Side-chain swaps in a minibinder against a putative zinc protease

Target, a putative ATP-dependent zinc protease domain-containing protein from Pseudomonadota: MPARSDRLDRPLCTPGRPVADAPAKRIVGWREWVRFPELSDVMIKAKFDTGARTSALHAWDITPFEKAGEPWIAFQLHPLQRNDAERIDCQAPLHDRREVVNSGGGRELRYVILTTLRLGDAAWPIEVTLTNRDEMGFRLLVGRTAMHGRLVVDPDRSYVHGRRRKKKKKTRAAAALSRGDGGEAR

Starting binder, 66 residues: QPWRERYTEEELARIGRAVVEAERSGDGEEVLRFFARRMRVPEDDEEAMREFKAALRAAYDASRRQ

Computed backbone of the complex, before any changes:
């Protein structure tokens, strides 16, 4: 992306210099801790993948139902791969339902929700496809539709917007078990 | 209001948190209207939107006192 800055007016080095008040896109690492505020208080680890168009969330017990005559979907989140003590029952309106043919020739329903993504101190609605497939250590893959107009991904950085906050310790033993990332077989 | 009966105080508080947090980044109106559409609050009715926003804020504030 070569710039034509050498064509700038001599007294001004950059004709059409951007206005300083324009909102800047937020820099993110290729992985971050995020939240879905109306679904859960817990953070999940997300991969930011510019090669993916839509976002995908790994969920369990994905079950459509009806609430007040409208389609809804229930599902369970497991925020940590190695620590199943946290299981979050979630419900959201069903935004879309798509039938696709998988690589094995079978039919598969894909359910889509709209939900608010929180990253650092920012929050905005995103489209998320629910999947029962593992994404290699990430519960959430954030795609381009969620990033559009808002984010720039820096592949050299991680957790720019903070790390998962520790749960309040209830006891020393419980805290050690819940920190399964560092110690116990759990 | 139909949404008052369909959502628990805790659910409203979580939605209120999402709106308040979005306000800090300049996205508050976008997120509020997203929930208004979901919860069938008429977006062109200024009083309904004001009441909706106030109810979400109140639920959020109540949840923070704990």
């Amino acid at each position: 992306m070569p710039a034509r800055s050498d064509r700038l007016d001599r007294p001004l080095c950059t004709p059409g210099r951007p206005v300083a008040d324009a909102p800047a896109k937020r820099i993110v690492g290729w992985r971050e801790w995020v939240r879905f505020p109306e679904l859960s208080d817990v953070m999940i680890k997300a991969k930011f993948d510019t090669g993916a168009r839509t976002s995908a969330l790994h969920a369990w017990d994905i079950t459509p139902f009806e609430k007040a005559g409208e389609p809804w979907i229930a599902f369970q989140l497991h925020p940590l791969q190695r620590n199943d003590a946290e299981r979050i029952d979630c419900q959201a309106p069903l935004h879309d339902r798509r039938e696709v043919v998988n690589s094995g020739g079978g039919r598969e329903l894909r359910y889509v929700i709209l939900t608010t993504l929180r990253l650092g101190d920012a929050a905005w609605p995103i489209e998320v496809t629910l999947t029962n497939r593992d994404e290699m250590g990430f519960r959430l893959l954030v795609g381009r539709t969620a990033m559009h107009g808002r984010l720039v991904v820096d592949p050299d950085r991680s957790y720019v917007h903070g790390r998962r906050r520790k749960k309040k310790k209830k006891t020393r033993a419980a805290a050690a078990l819940s920190r399964g990332d560092g110690g116990e077989a759990r | 209001q139909p949404w008052r009966e369909r959502y628990t105080e805790e659910e409203l508080a979580r939605i209120g948190r999402a709106v308040v947090e979005a306000e800090r980044s300049g996205d508050g109106e976008e997120v509020l209207r997203f929930f208004a559409r979901r919860m069938r609050v008429p977006e062109d009715d200024e009083e309904a939107m004001r009441e909706f926003k106030a109810a979400l804020r109140a639920a959020y504030d109540a949840s923070r006192r704990q």

The site combined a largely nonpolar patch on the target's strands (L114, T116, A123, W124, P125) with a loop bearing P37, E38 and D41. Target E70, R118 and R150 offered further charges. The binder engaged mainly through helices 2 and 3. All structures were predicted, and every effect on binding was judged from a model's assessment of the interface, not measured. Swaps always denote binder residues, and each candidate was built on and compared with the incumbent, the best design so far.

The first candidate, A18E/F35Y, changed a helix 2 alanine resting on target P37 and T116 and a helix 3 phenylalanine lying against target E38. The modelled interaction became far weaker. No reliable pose emerged; glutamate may have been too large for the alanine's space, although its effect was not isolated.

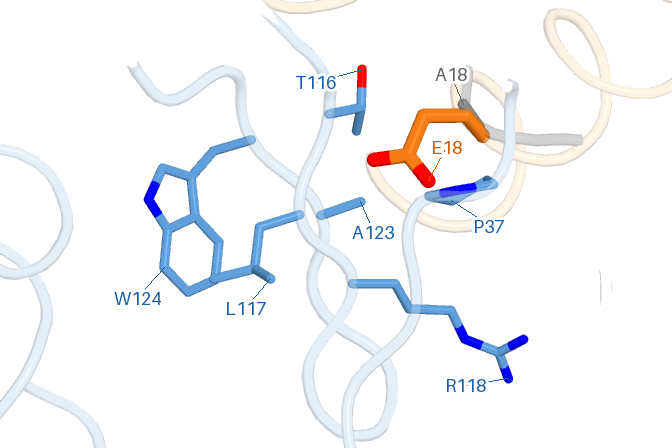
A18E laid onto the incumbent's pose, with the old side chain gray, the new one orange and target residues, including P37 and T116, blue. Only one of the repeated predictions is pictured each time, with dashes for its possible hydrogen bonds; the description keeps to bonds found in a majority of the models.

A18T/F34M/R40Y altered the same alanine, a phenylalanine touching target L114 and P125, and a loop arginine paired with target E70. This was predicted to weaken binding greatly. The binder could not be placed with confidence, perhaps because of branching at position 18 or loss of the salt bridge.

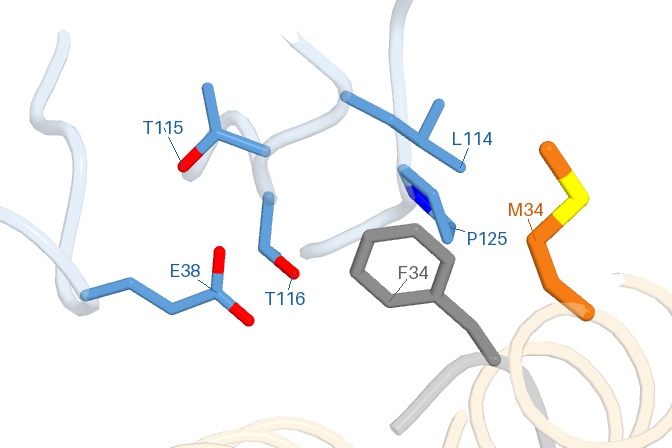
F34M beside target L114, T115 and P125.

In R14E/A18S/E21M, all on helix 2, the arginine had touched target E38, the alanine P37 and T116, and the glutamate had formed a salt bridge with target R118. Predicted binding fell sharply, leaving no dependable pose. Placing glutamate by an acidic loop while removing a charge pair plausibly spoiled the electrostatic match.

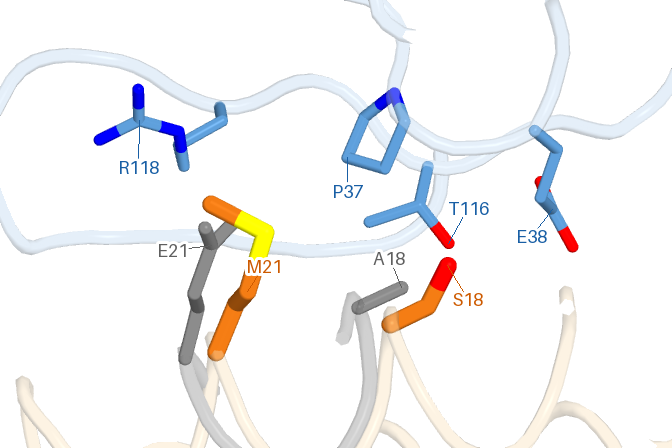
A18S and E21M with target P37, T116 and R118.

E30D/F35M/R38L modified helix 3. Binder E30 had contacted target P125 and R150, and F35 target E38; binder R38 had paired with target E38, touched P93 and hydrogen-bonded to the L114 backbone. The modelled interaction was much weaker. With the pose uncertain, no swap could be singled out, though the shorter aspartate might have reached target R150 poorly.

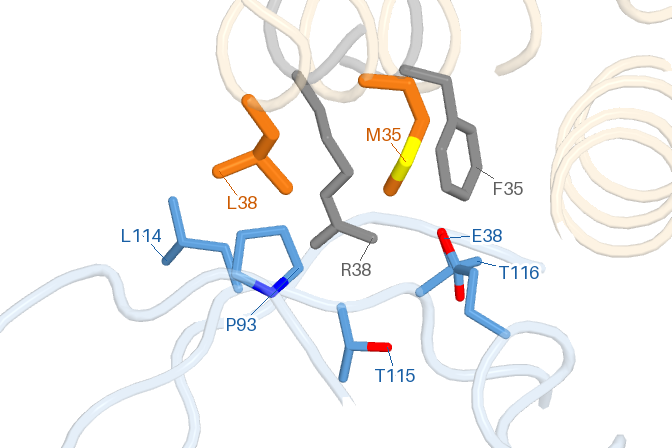
R38L and F35M near target E38, P93 and L114.

A18L/V31E replaced the alanine on target P37 and T116 and a helix 3 valine that grazed target T116, A123, W124 and P125. A large loss of binding was predicted, and no trustworthy pose was found. Leucine may have crowded the interface, and a carboxylate would be costly to bury against the nonpolar patch.

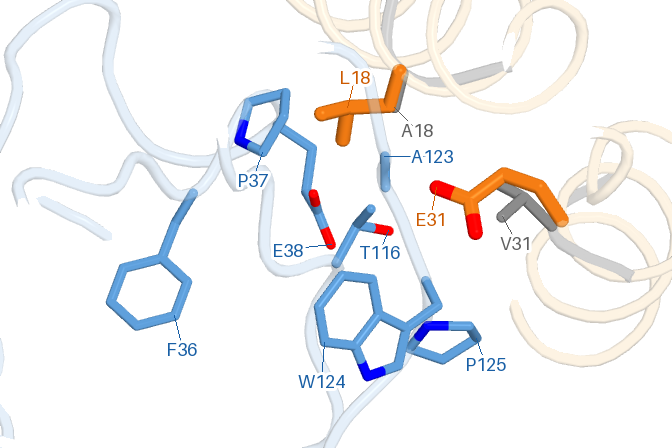
A18L and V31E overlaid on the incumbent's pose, with target P37, T116, W124 and P125.

S25D/E30Y/E43P involved a serine against target A122, the glutamate bridging to target R150, and a loop residue without steady contact. The modelled interaction weakened greatly. The binder's placement was unresolved, but tyrosine could not have preserved the charge pair, which offered one explanation.

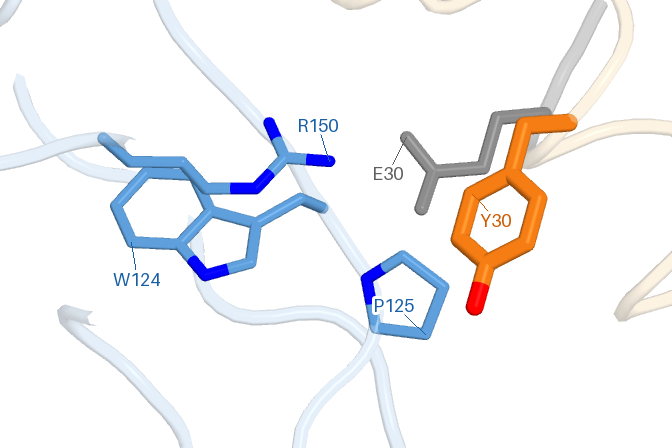
E30Y with target W124, P125 and R150.

F34S/D61E exchanged the ring lying on target L114 and P125, along with a helix 4 aspartate that had no regular partner. The pair was predicted to weaken binding severely. No convincing pose remained, probably because a small polar serine could not cover that hydrophobic surface.

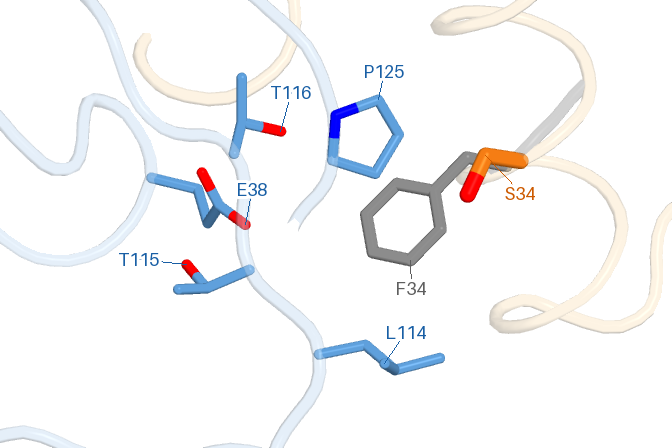
F34S superimposed on the incumbent's pose, by target L114 and P125.

F34M/E51A/S63R again replaced the ring on target L114 and P125, with two helix 4 residues that lacked steady contacts. The modelled interaction got stronger, and this candidate became the incumbent. Binder M34 kept both contacts and added target T115, R63 formed a salt bridge with target D41, and A51 stayed unengaged. Elsewhere, binder R14 paired with target D41, E21 reached target P37, and D27 met target W124. A flexible nonpolar chain and extra positive charge by the acidic loop could both have helped. The earlier loss with F34M now seemed more likely due to A18T or R40Y.

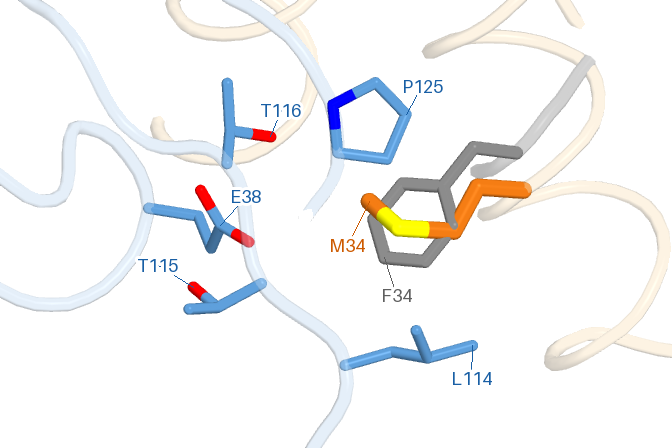
F34M against target L114, T115 and P125.

R14M/R17L substituted two helix 2 arginines that both paired with target D41. The first also touched target E38, while the second hydrogen-bonded to the backbone of target P37 and S40 and lay near target R35. Binding was predicted to be far weaker. No pose was reliable; removing both charges presumably left this helix poorly matched to the acidic loop.

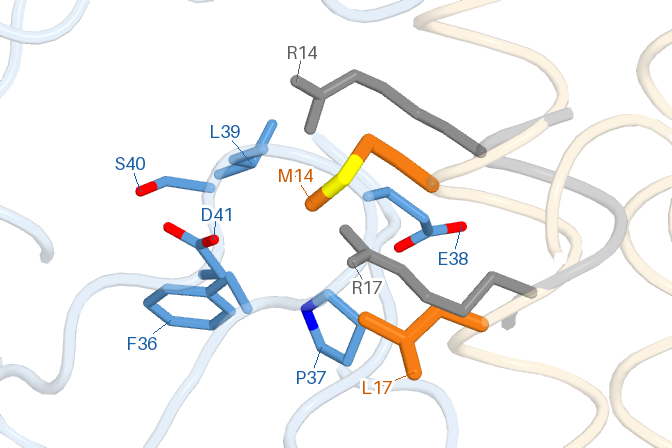
R14M and R17L along target P37, E38, S40 and D41.

R14H/E21P/R24Q changed the arginine at target E38 and D41, a glutamate paired with target R35 and R118, and an arginine close to the like charge of target R118. The modelled interaction became much weaker, with no well-defined pose. Lost salt bridges were a likely cause, and proline could also have distorted helix 2.

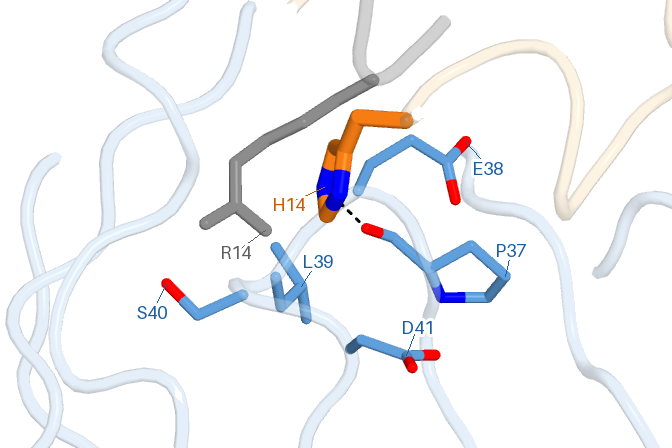
R14H next to target E38 and D41.

In R6T/V31M/F35R, the helix 1 arginine had rested on target A68, the valine on W124 and P125, and the phenylalanine on E38. Predicted binding dropped steeply. Binder T6 still touched target A68, M31 added target T116, and the new arginine paired with target E38. However, binder D27 left target W124, and binder R17 and E21 no longer interacted with target R35. The longer methionine may have shifted the helices, though the contacts did not clearly explain so large a loss.

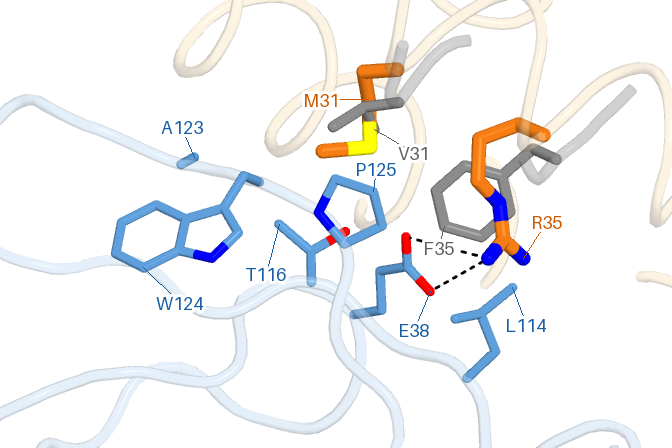
V31M and F35R with target E38, T116, W124 and P125.

R14H/I15R/R40Y replaced the arginines bridging to target D41 and E70, plus an isoleucine that only brushed target E38. The outcome was a far weaker modelled interaction and an uncertain pose. Mostly neutral histidine and uncharged tyrosine probably could not sustain those charge pairs, and the arginine at position 15 apparently did not compensate.

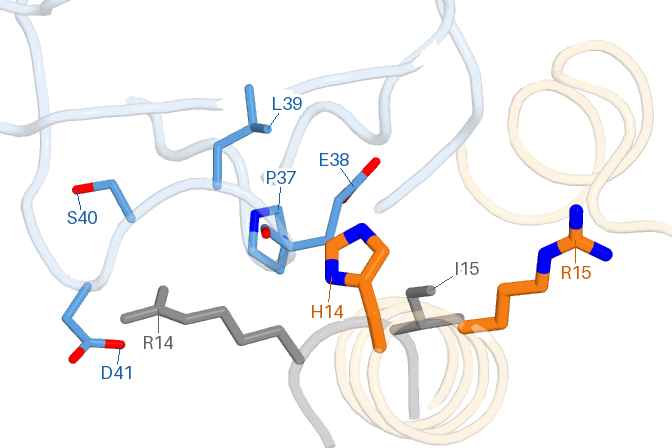
R14H and I15R laid onto the incumbent's pose, near target E38 and D41.

R17Q/R38L/E43V altered the arginine that contacted target P37, S40 and D41 near target R35, another that by now touched only target P93, and an unengaged loop glutamate. These swaps were predicted to strengthen binding greatly and were carried forward. Binder L38 settled against target L114, while Q17 and V43 made no steady contact. Leucine likely suited the nonpolar patch, and glutamine may have relieved repulsion from target R35. Credit could not be divided, and R38L had also appeared in an unfavorable combination.

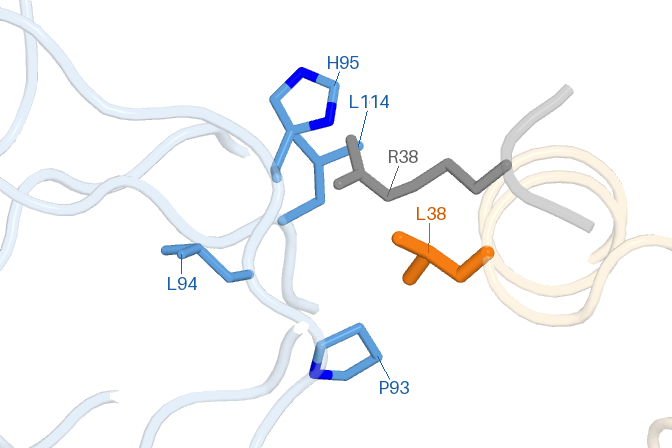
R38L beside target P93 and L114.

E29D/F35R combined a swap at a helix 3 glutamate lacking steady contact with replacement of the ring on target E38. The modelled interaction strengthened, making this the incumbent. Binder R35 formed a salt bridge with target E38, D29 remained unengaged, and the pairing of binder R63 with target D41 reappeared. Arginine plausibly complemented the carboxylate better than phenylalanine had, suggesting that the earlier loss with F35R arose from its companion swaps or the different background.

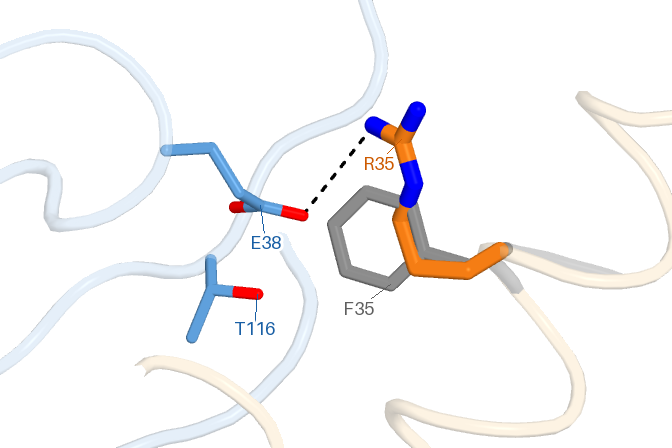
F35R with target E38 and T116.

R14S/V31I changed the arginine that touched target E38 and S40 and paired with D41, and the valine on target W124 and P125. Much weaker binding was predicted. Binder S14 only skimmed target P37 and E38, while I31 added target T116. Binder R6 lost a backbone hydrogen bond to target K67, and R63 its bridge to target D41. The missing charge probably loosened the hold on the acidic loop, and extra bulk at position 31 may have contributed.

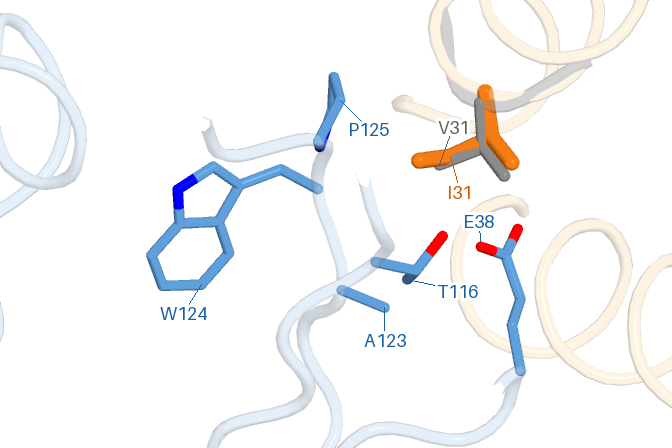
V31I among target T116, W124 and P125.

The best design overall carried R17Q/E29D/F34M/F35R/R38L/E43V/E51A/S63R. Its interface was confidently predicted, and its modelled interaction was far stronger than that of the starting binder.

Final binder: QPWRERYTEEELARIGQAVVEAERSGDGDEVLRMRARLMRVPVDDEEAMRAFKAALRAAYDARRRQ

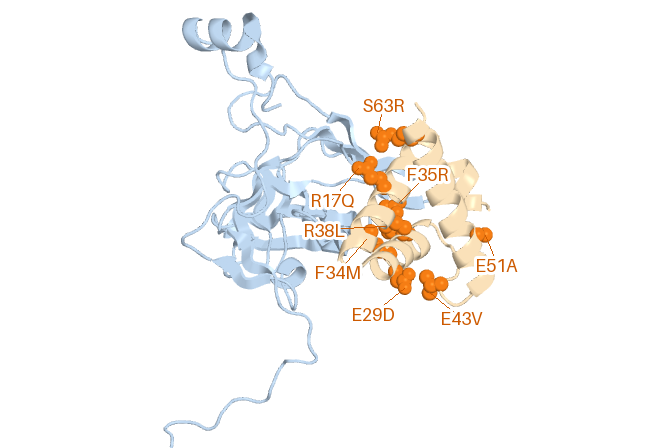
The whole final complex, with the target pale blue, the binder pale orange and side chains that differ from the start as orange spheres.

The predictions favored a closely fitted nonpolar center surrounded by complementary charges. In the center, binder A18 and A22 lay against target P37, T116 and A123, while V31, M34 and L38 covered target L114, W124 and P125. Arginines at binder positions 14, 35 and 63 faced target E38 and D41, whereas position 17, near a target arginine, could be neutral. Binder R40 paired with target E70, and the binder's acids met the target's bases: E11 with K67, E21 with R118, and D27 and E30 with R150.

The predictions disfavored candidates that enlarged binder A18 or V31, put serine at position 34, or replaced R14, E21, E30 or R40. Because every candidate combined swaps, these preferences remained inferences. They pointed to keeping positions 18 and 31 compact, giving 34 and 38 sizeable aliphatic or methionine side chains, and preserving the surrounding charge pairs.